The target is a bacterial protein of the TfoX/Sxy family. Its site is formed mostly by strands and loops, with aromatic and methionine side chains alongside positively charged ones.

Target sequence: MPPDPTLVIRLREACLPHGAVEKSMFGGLAFMVRGHMACGILGRDLMARVGPPAAAAALGRPGVRPMDFTGRPLAGYLYVGPAGTRTDRMLADWVRACVSFVGSLPPRTTGSPRRRAPGKKSGTAGVKAAKSGSRRSPRG

Starting minibinder, 67 residues: SALRRALYRLMGKYAEKGVFGKDWRREFYRIARQYGAAPQAREMYRSAREMASYLFPDVPIEPDDDD

The predicted pose of the binder on its target:
């Protein structure tokens, strides 16, 4: 089932102030913050990553269920059905909780900087082949 | 849908095994074919790889191009 179009529009608006990057995923959408999935949509449900303590505390709230689409609950994740996102304020509150949680995590980065390129130290006295014409960038 | 639920369960299985690799891909396509969705299988699998990377960032996903 495709993501609910009304929830898509509403979630895009709620995520915009947080600099979230929208990504497609199987059966839904994800909103990435600092390289982490903060929230998303599967069908008519908000997916909310709020972390394990907040997820446990929220289970009595309207429309809140464990996110267990794989057959067991994913720790720190919730489904929030339509009853829990009825107003834009409710949705914005969920988004803030998600952004706050992923903001406490280390940013995801791609690869380390390569260790310094070898300037060949090999002891041939020093053929100074082409020197600073290369695209060797300083550490910066 | 029954197809999507089966494919979600499959994602959970391979997340638990600790790698999203050739066995996952093979079983994914088999299930898609079983439900009459063979024409959509490649795009669904691409999307499922994206979803796996977002939900299970610590589980390796093997390259798809050199199977």
């Amino acid at each position: 089932m495709p993501p609910d179009p009304t929830l898509v529009i509403r979630l895009r608006e709620a995520c915009l102030p947080h600099g979230a990057v929208e990504k497609s995923m199987f059966g839904g959408l994800a909103f990435m913050v600092r390289g982490h999935m903060a929230c998303g949509i599967l069908g008519r449900d908000l997916m909310a990553r709020v972390g394990p303590p907040a997820a446990a505390a929220a289970l009595g709230r309207p429309g809140v269920r464990p996110m267990d689409f794989t057959g067991r609950p994913l720790a720190g994740y919730l489904y929030v059905g339509p009853a829990g996102t009825r107003t834009d304020r409710m949705l914005a509150d969920w988004v803030r909780a998600c952004v706050s949680f992923v903001g406490s995590l280390p940013p995801r980065t791609t690869g380390s900087p390569r260790r310094r390129a070898p300037g060949k130290k090999s002891g041939t006295a020093g053929v100074k082949a082409a020197k600073s014409g290369s695209r060797r960038s300083p550490r910066g | 849908s029954a197809l999507r639920r089966a494919l979600y369960r499959l994602m959970g299985k391979y997340a638990e095994k600790g790698v999203f690799g050739k066995d996952w891909r093979r079983e994914f396509y088999r299930i898609a074919r079983q439900y009459g969705a063979a024409p959509q299988a490649r795009e669904m699998y691409r999307s499922a790889r994206e979803m796996a990377s977002y939900l299970f960032p610590d589980v390796p996903i093997e390259p798809d191009d050199d199977d």

All structures and binding outcomes here are computed, not measured.

The binder engages mainly through helices 1 and 3. Its R4, L7, Y8, M44, S47, A48 and M51 gather around target F26, while its Y54 and L55 cover a patch including target M32, M37 and Y77. Every change is to the binder and is made on the reference, the best design so far, initially the starting sequence.

What do Y8A and R9S in helix 1, Y54D in helix 3 and P57Y in the following loop do together? They bring a large predicted loss. Binder Y8 hydrogen-bonds to the backbone of target F26 and lies against target F26, L42 and F69; alanine keeps only F69. Aspartate at 54 gives up target K23, M25 and A30. Removing these rings probably costs valuable nonpolar contact, though the trial cannot apportion the blame.

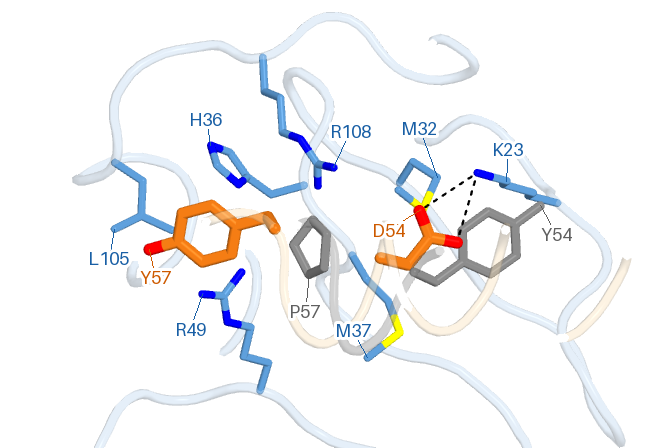
Y54D and P57Y near target M32, M37, R49 and R108, with old side chains gray, new ones orange and target residues blue. In every panel, a dashed line is a polar contact in that particular model; the discussion ignores those that don't recur across predictions.

How does helix 1 take Y8K with G12M? The design ranks far lower and has no reliable placement on the target. Lysine would bring a charge to the tyrosine's nonpolar surroundings, and methionine adds bulk where glycine grazes target T70. Either could be responsible.

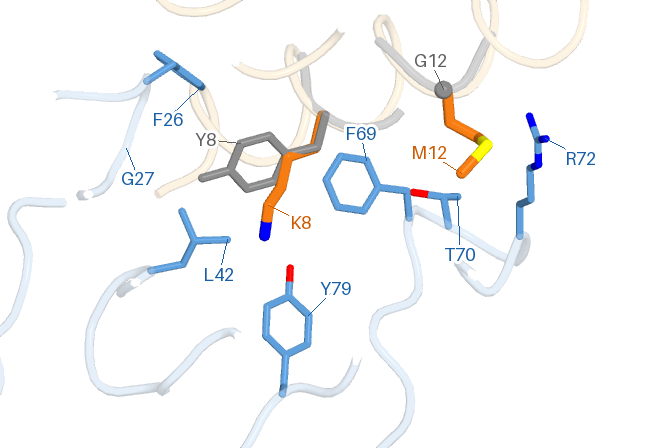
Y8K and G12M with target F26, L42, F69 and T70.

What follows from R4H, Y8E, G12N and M44Q? The modelled interface deteriorates sharply, and the binding arrangement is again uncertain. In the reference, binder R4, Y8 and M44 all touch target F26. Glutamate and glutamine are plausibly too polar to replace the surfaces enclosing that ring.

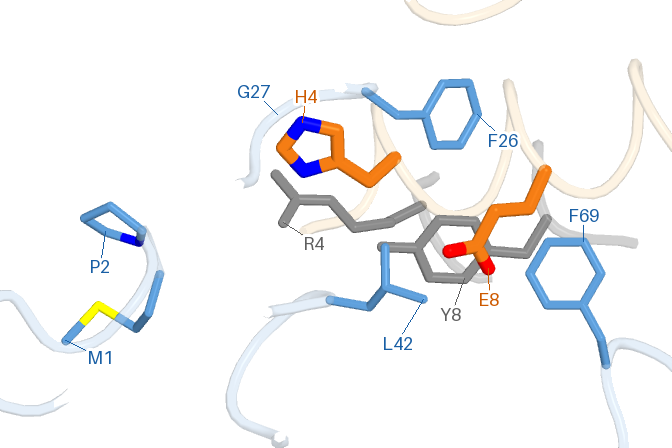
Y8E and R4H with target M1, F26, G27 and F69.

What about E50Q in helix 3 and P57E in the loop? The design ranks higher and becomes the reference, carrying both changes forward. Proline only rests against target R108, whereas glutamate forms salt bridges with target R49 and R108 and a hydrogen bond to target H36. The binder shifts, adding a backbone hydrogen bond from its S53 to target R108 and bringing its L55 against target M67 and L74. Since binder Q50 makes only marginal contact, charge pairing at 57 is the likelier cause, although it is not tested alone.

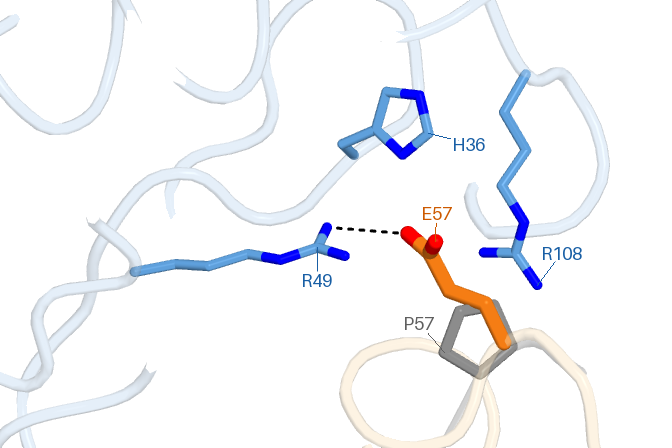
P57E with target H36, R49 and R108, the old binder overlaid on the new pose.

Where do Y8V, R9T, E57R and D65V lead? To a much weaker modelled interaction. Arginine at 57 puts a positive charge by the target's arginines, and the salt bridges there vanish. Valine at 8 loses the hydrogen bond to target F26 and contact with target L42. As the binder moves, its E16 also loses a salt bridge to target R72, so several losses may add up.

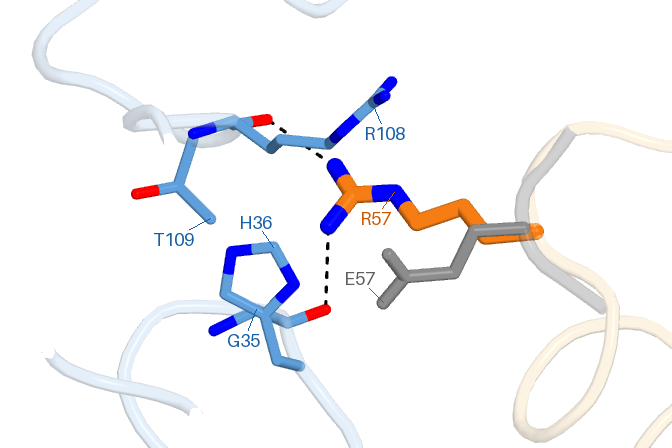
E57R with target G35, H36 and R108, the old binder overlaid on the new pose.

How do the loop changes E57L and D65N fare? They are expected to reduce affinity greatly. Leucine merely brushes target R108, replacing none of glutamate's polar bonds, and binder S53 loses its backbone hydrogen bond. Binder D65 hardly reaches target K131 to begin with, which points to the missing carboxylate at 57 as the main cost.

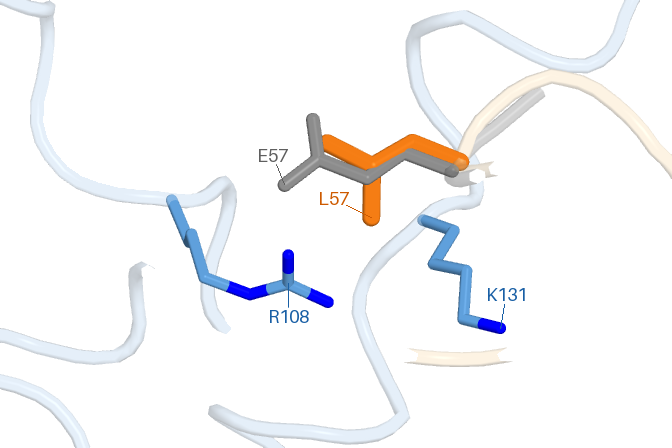
E57L with target R108 and K131, the old binder overlaid on the new pose.

What is the effect of R4Y and Y8M in helix 1, with M44L and M51F in helix 3? The result is a predicted loss. Phenylalanine at 51 gains target M37, L42 and M47 but leaves target F69. Meanwhile, the hydrogen bonds from binder R4 and Y8 to the backbones of target M1 and F26 disappear. The new nonpolar contact apparently does not repay what is lost.

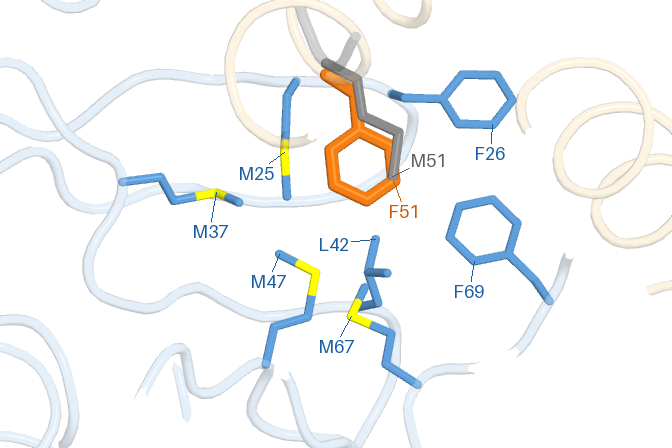
M51F among target M25, F26, M37, L42, M47 and F69.

What if helix 3 receives A48E and S53V? The modelled interaction gets weaker. The small alanine fits against target F26, but glutamate finds no lasting partner, and binder R4 and L7 also come away from that ring. Valine at 53 keeps the backbone bond to target R108 and adds contact with target P113, so the larger, charged residue at 48 seems the likelier problem.

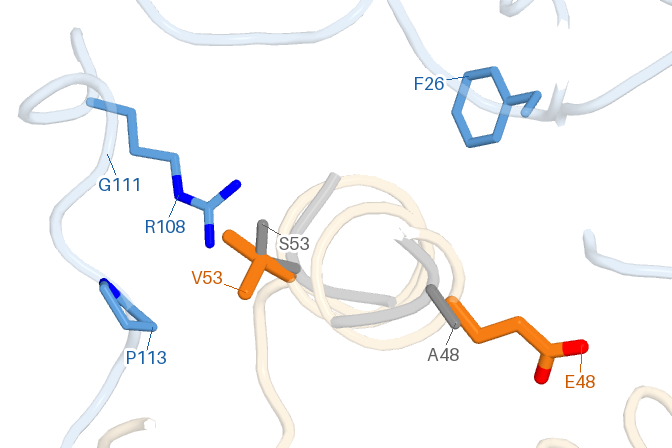
S53V and A48E with target F26, R108 and P113.

How does M51Q, paired with D67E at the binder's end, compare? It ranks far lower. Binder M51 spans target M25, F26 and F69, while glutamine, similar in length but polar, holds only M25. Binder S47 also loses a hydrogen bond to target F26. Binder position 67 has no stable contact either way, suggesting that 51 needs to be nonpolar.

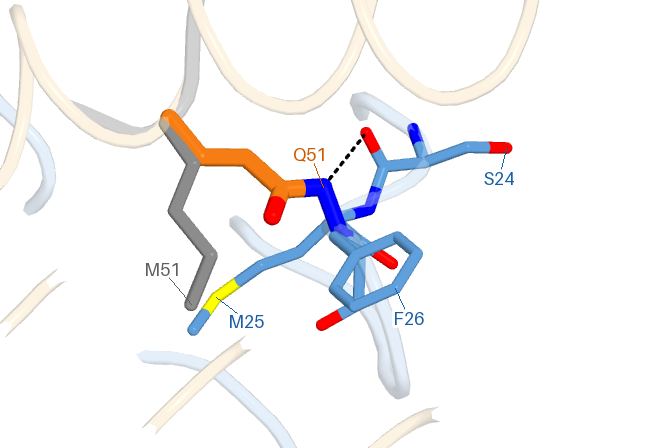
M51Q with target S24, M25 and F26, the old binder overlaid on the new pose.

What comes of M44W, M51V, S53W and L55T, all in helix 3? The modelled interface deteriorates. Tryptophan at 53 adds hydrogen bonds to the backbones of target T109 and G111, but tryptophan at 44 leaves target F26, and threonine at 55 gives up target M37, M67 and L74. Binder Y8 also loses its hydrogen bond. Gains at the edge seem not to offset losses at the centre.

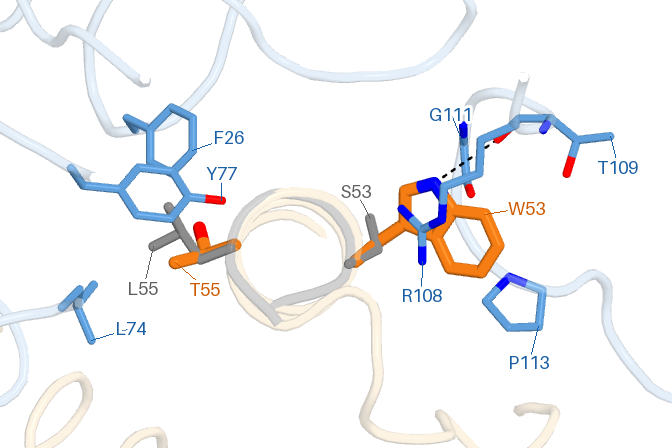
S53W and L55T with target L74, Y77, R108 and G111, the old binder overlaid on the new pose.

And R9Y, S47L, F56M and D67I? They give a predicted gain, and all four enter the new reference. Leucine at 47, in helix 3, preserves the backbone-to-backbone hydrogen bond with target F26 and extends across target S24 and M25. Binder Q50 now bonds to the backbone of target S24. The other new side chains touch the target little or not at all, so leucine's broader coverage is a plausible, though unisolated, explanation.

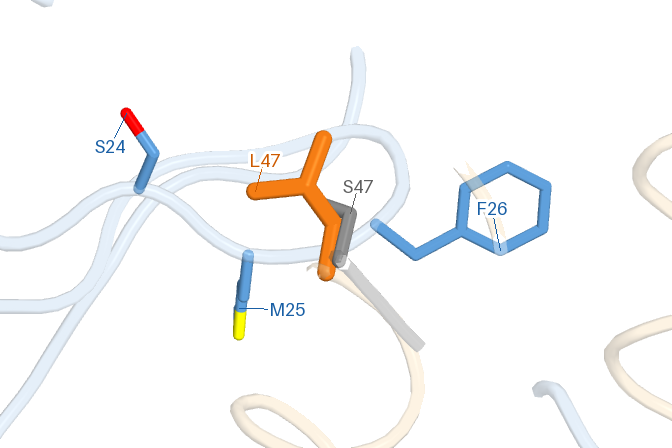
S47L with target S24, M25 and F26.

What happens with R4V and M44L? The predicted loss is large. Both positions still touch target F26, but the short valine lacks arginine's hydrogen bond to the backbone of target M1 and its contact with target M1 and G27. Binder Y8 loses its hydrogen bond too. Arginine may help seat helix 1, although M44L could share the blame.

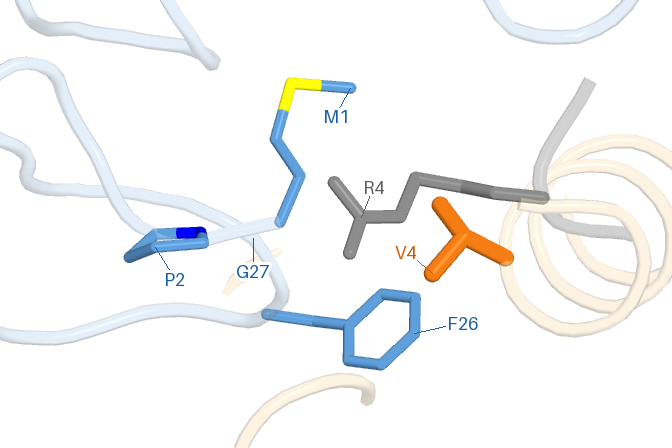
R4V with target M1, P2, F26 and G27.

Do M51L and S53Q move the ranking? Yes, the design ranks lower. Leucine meets the same target residues as methionine, and glutamine keeps the backbone bond to target R108. The contacts do not explain this result.

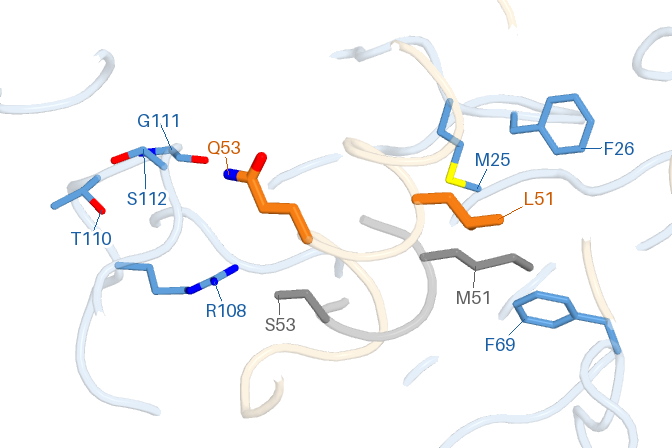
M51L and S53Q with target M25, F26, F69 and R108.

How does the binder respond to R4Y, P39S, E43R and E57P? Its modelled interface deteriorates greatly, leaving no dependable pose. Binder P39 and E43 have no lasting target contacts in the reference. Suspicion therefore falls on replacing binder R4 and on restoring proline at 57, which cannot form salt bridges.

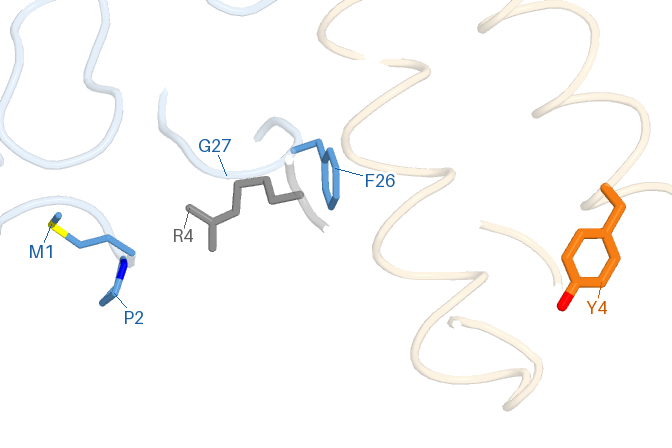
R4Y with target M1, F26 and G27, the variant overlaid on the earlier design's pose.

What do L47Y, S53D, L55N and E57R yield? A steep predicted loss, with the binder's position unresolved. Asparagine would put a polar group where binder L55 meets target M37, M67, F69 and Y77, and arginine at 57 would again face like charges. Both are reasonable suspects, but neither is separated from the other changes.

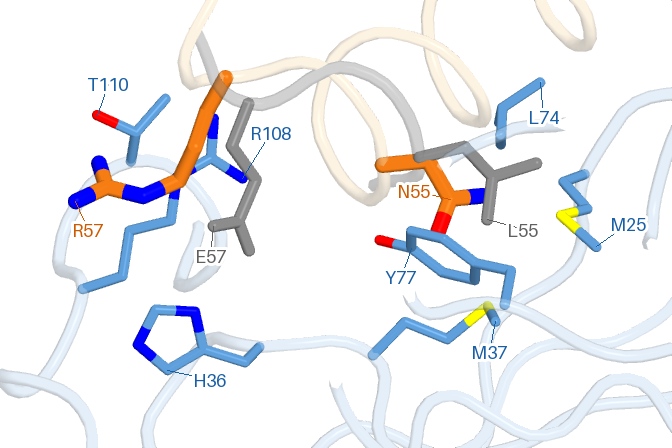
L55N and E57R with target H36, M37, Y77 and R108, the variant overlaid on the earlier design's pose.

Where does L7S with Y54H stand? Far lower than the reference. Serine at 7 still touches target F26, though it offers less nonpolar surface. Binder Y54 covers target K23, M25, A30 and M32, whereas histidine retains only M32. A smaller, more polar ring appears unable to fill this patch.

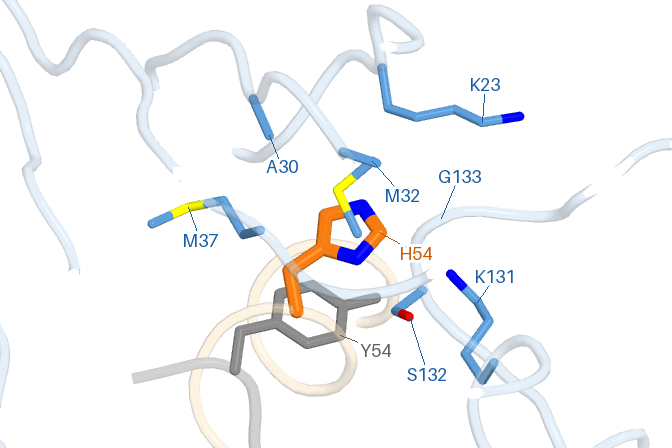
Y54H with target K23, A30, M32 and M37.

What results from L7V, E16K, L47R and Y54N? The modelled interaction gets much weaker. Lysine at 16 forfeits the salt bridge to target R72, and arginine at 47 loses the backbone bond to target F26. Asparagine at 54 gains a backbone hydrogen bond to target Y77 but, like aspartate and histidine, loses target K23, M25 and A30. That pattern supports a need for tyrosine's broad ring, though it is never changed alone.

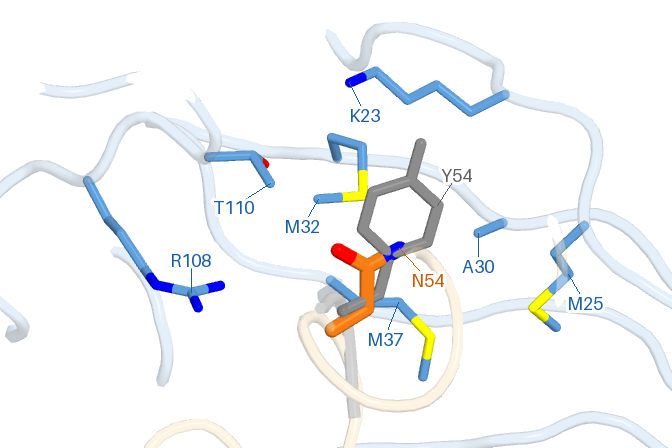
Y54N with target K23, M25, A30 and M32.

The best design overall comes from the eleventh trial and carries R9Y, S47L, E50Q, F56M, P57E and D67I. It ranks far higher than the start, and its interface is predicted with confidence.

Final sequence: SALRRALYYLMGKYAEKGVFGKDWRREFYRIARQYGAAPQAREMYRLARQMASYLMEDVPIEPDDDI

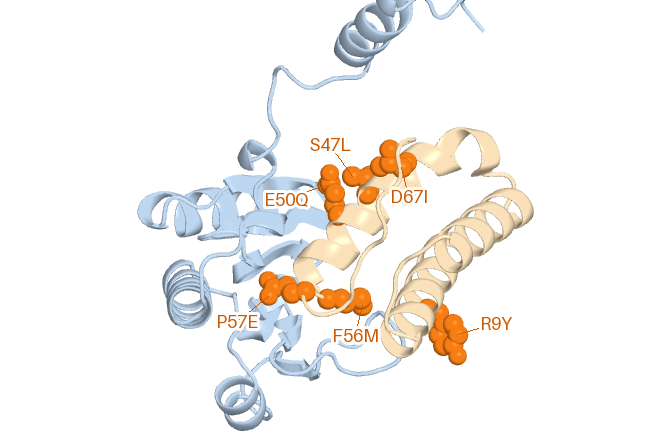
The final complex, with the target pale blue, the binder pale orange and side chains that differ from the start as orange spheres.

The predictions favor a binder that encloses target F26 and covers the nonpolar surface beside it. On the binder, that means leucines at 7, 47 and 55, methionines at 44 and 51, a small alanine at 48, and tyrosines at 8 and 54. Polar bonds complete the fit: binder R4 and Y8 reach the target's backbone, binder E16 pairs with target R72, and binder E57 engages target H36, R49 and R108.

Because the changes come in groups, each preference is an inference. The predictions argue against charges at binder positions 8 and 48, polar replacements at 51 and 55, smaller side chains at 4, 8 and 54, and a neutral or positive residue at 57. They also disfavor gaining peripheral contacts at the expense of those around target F26.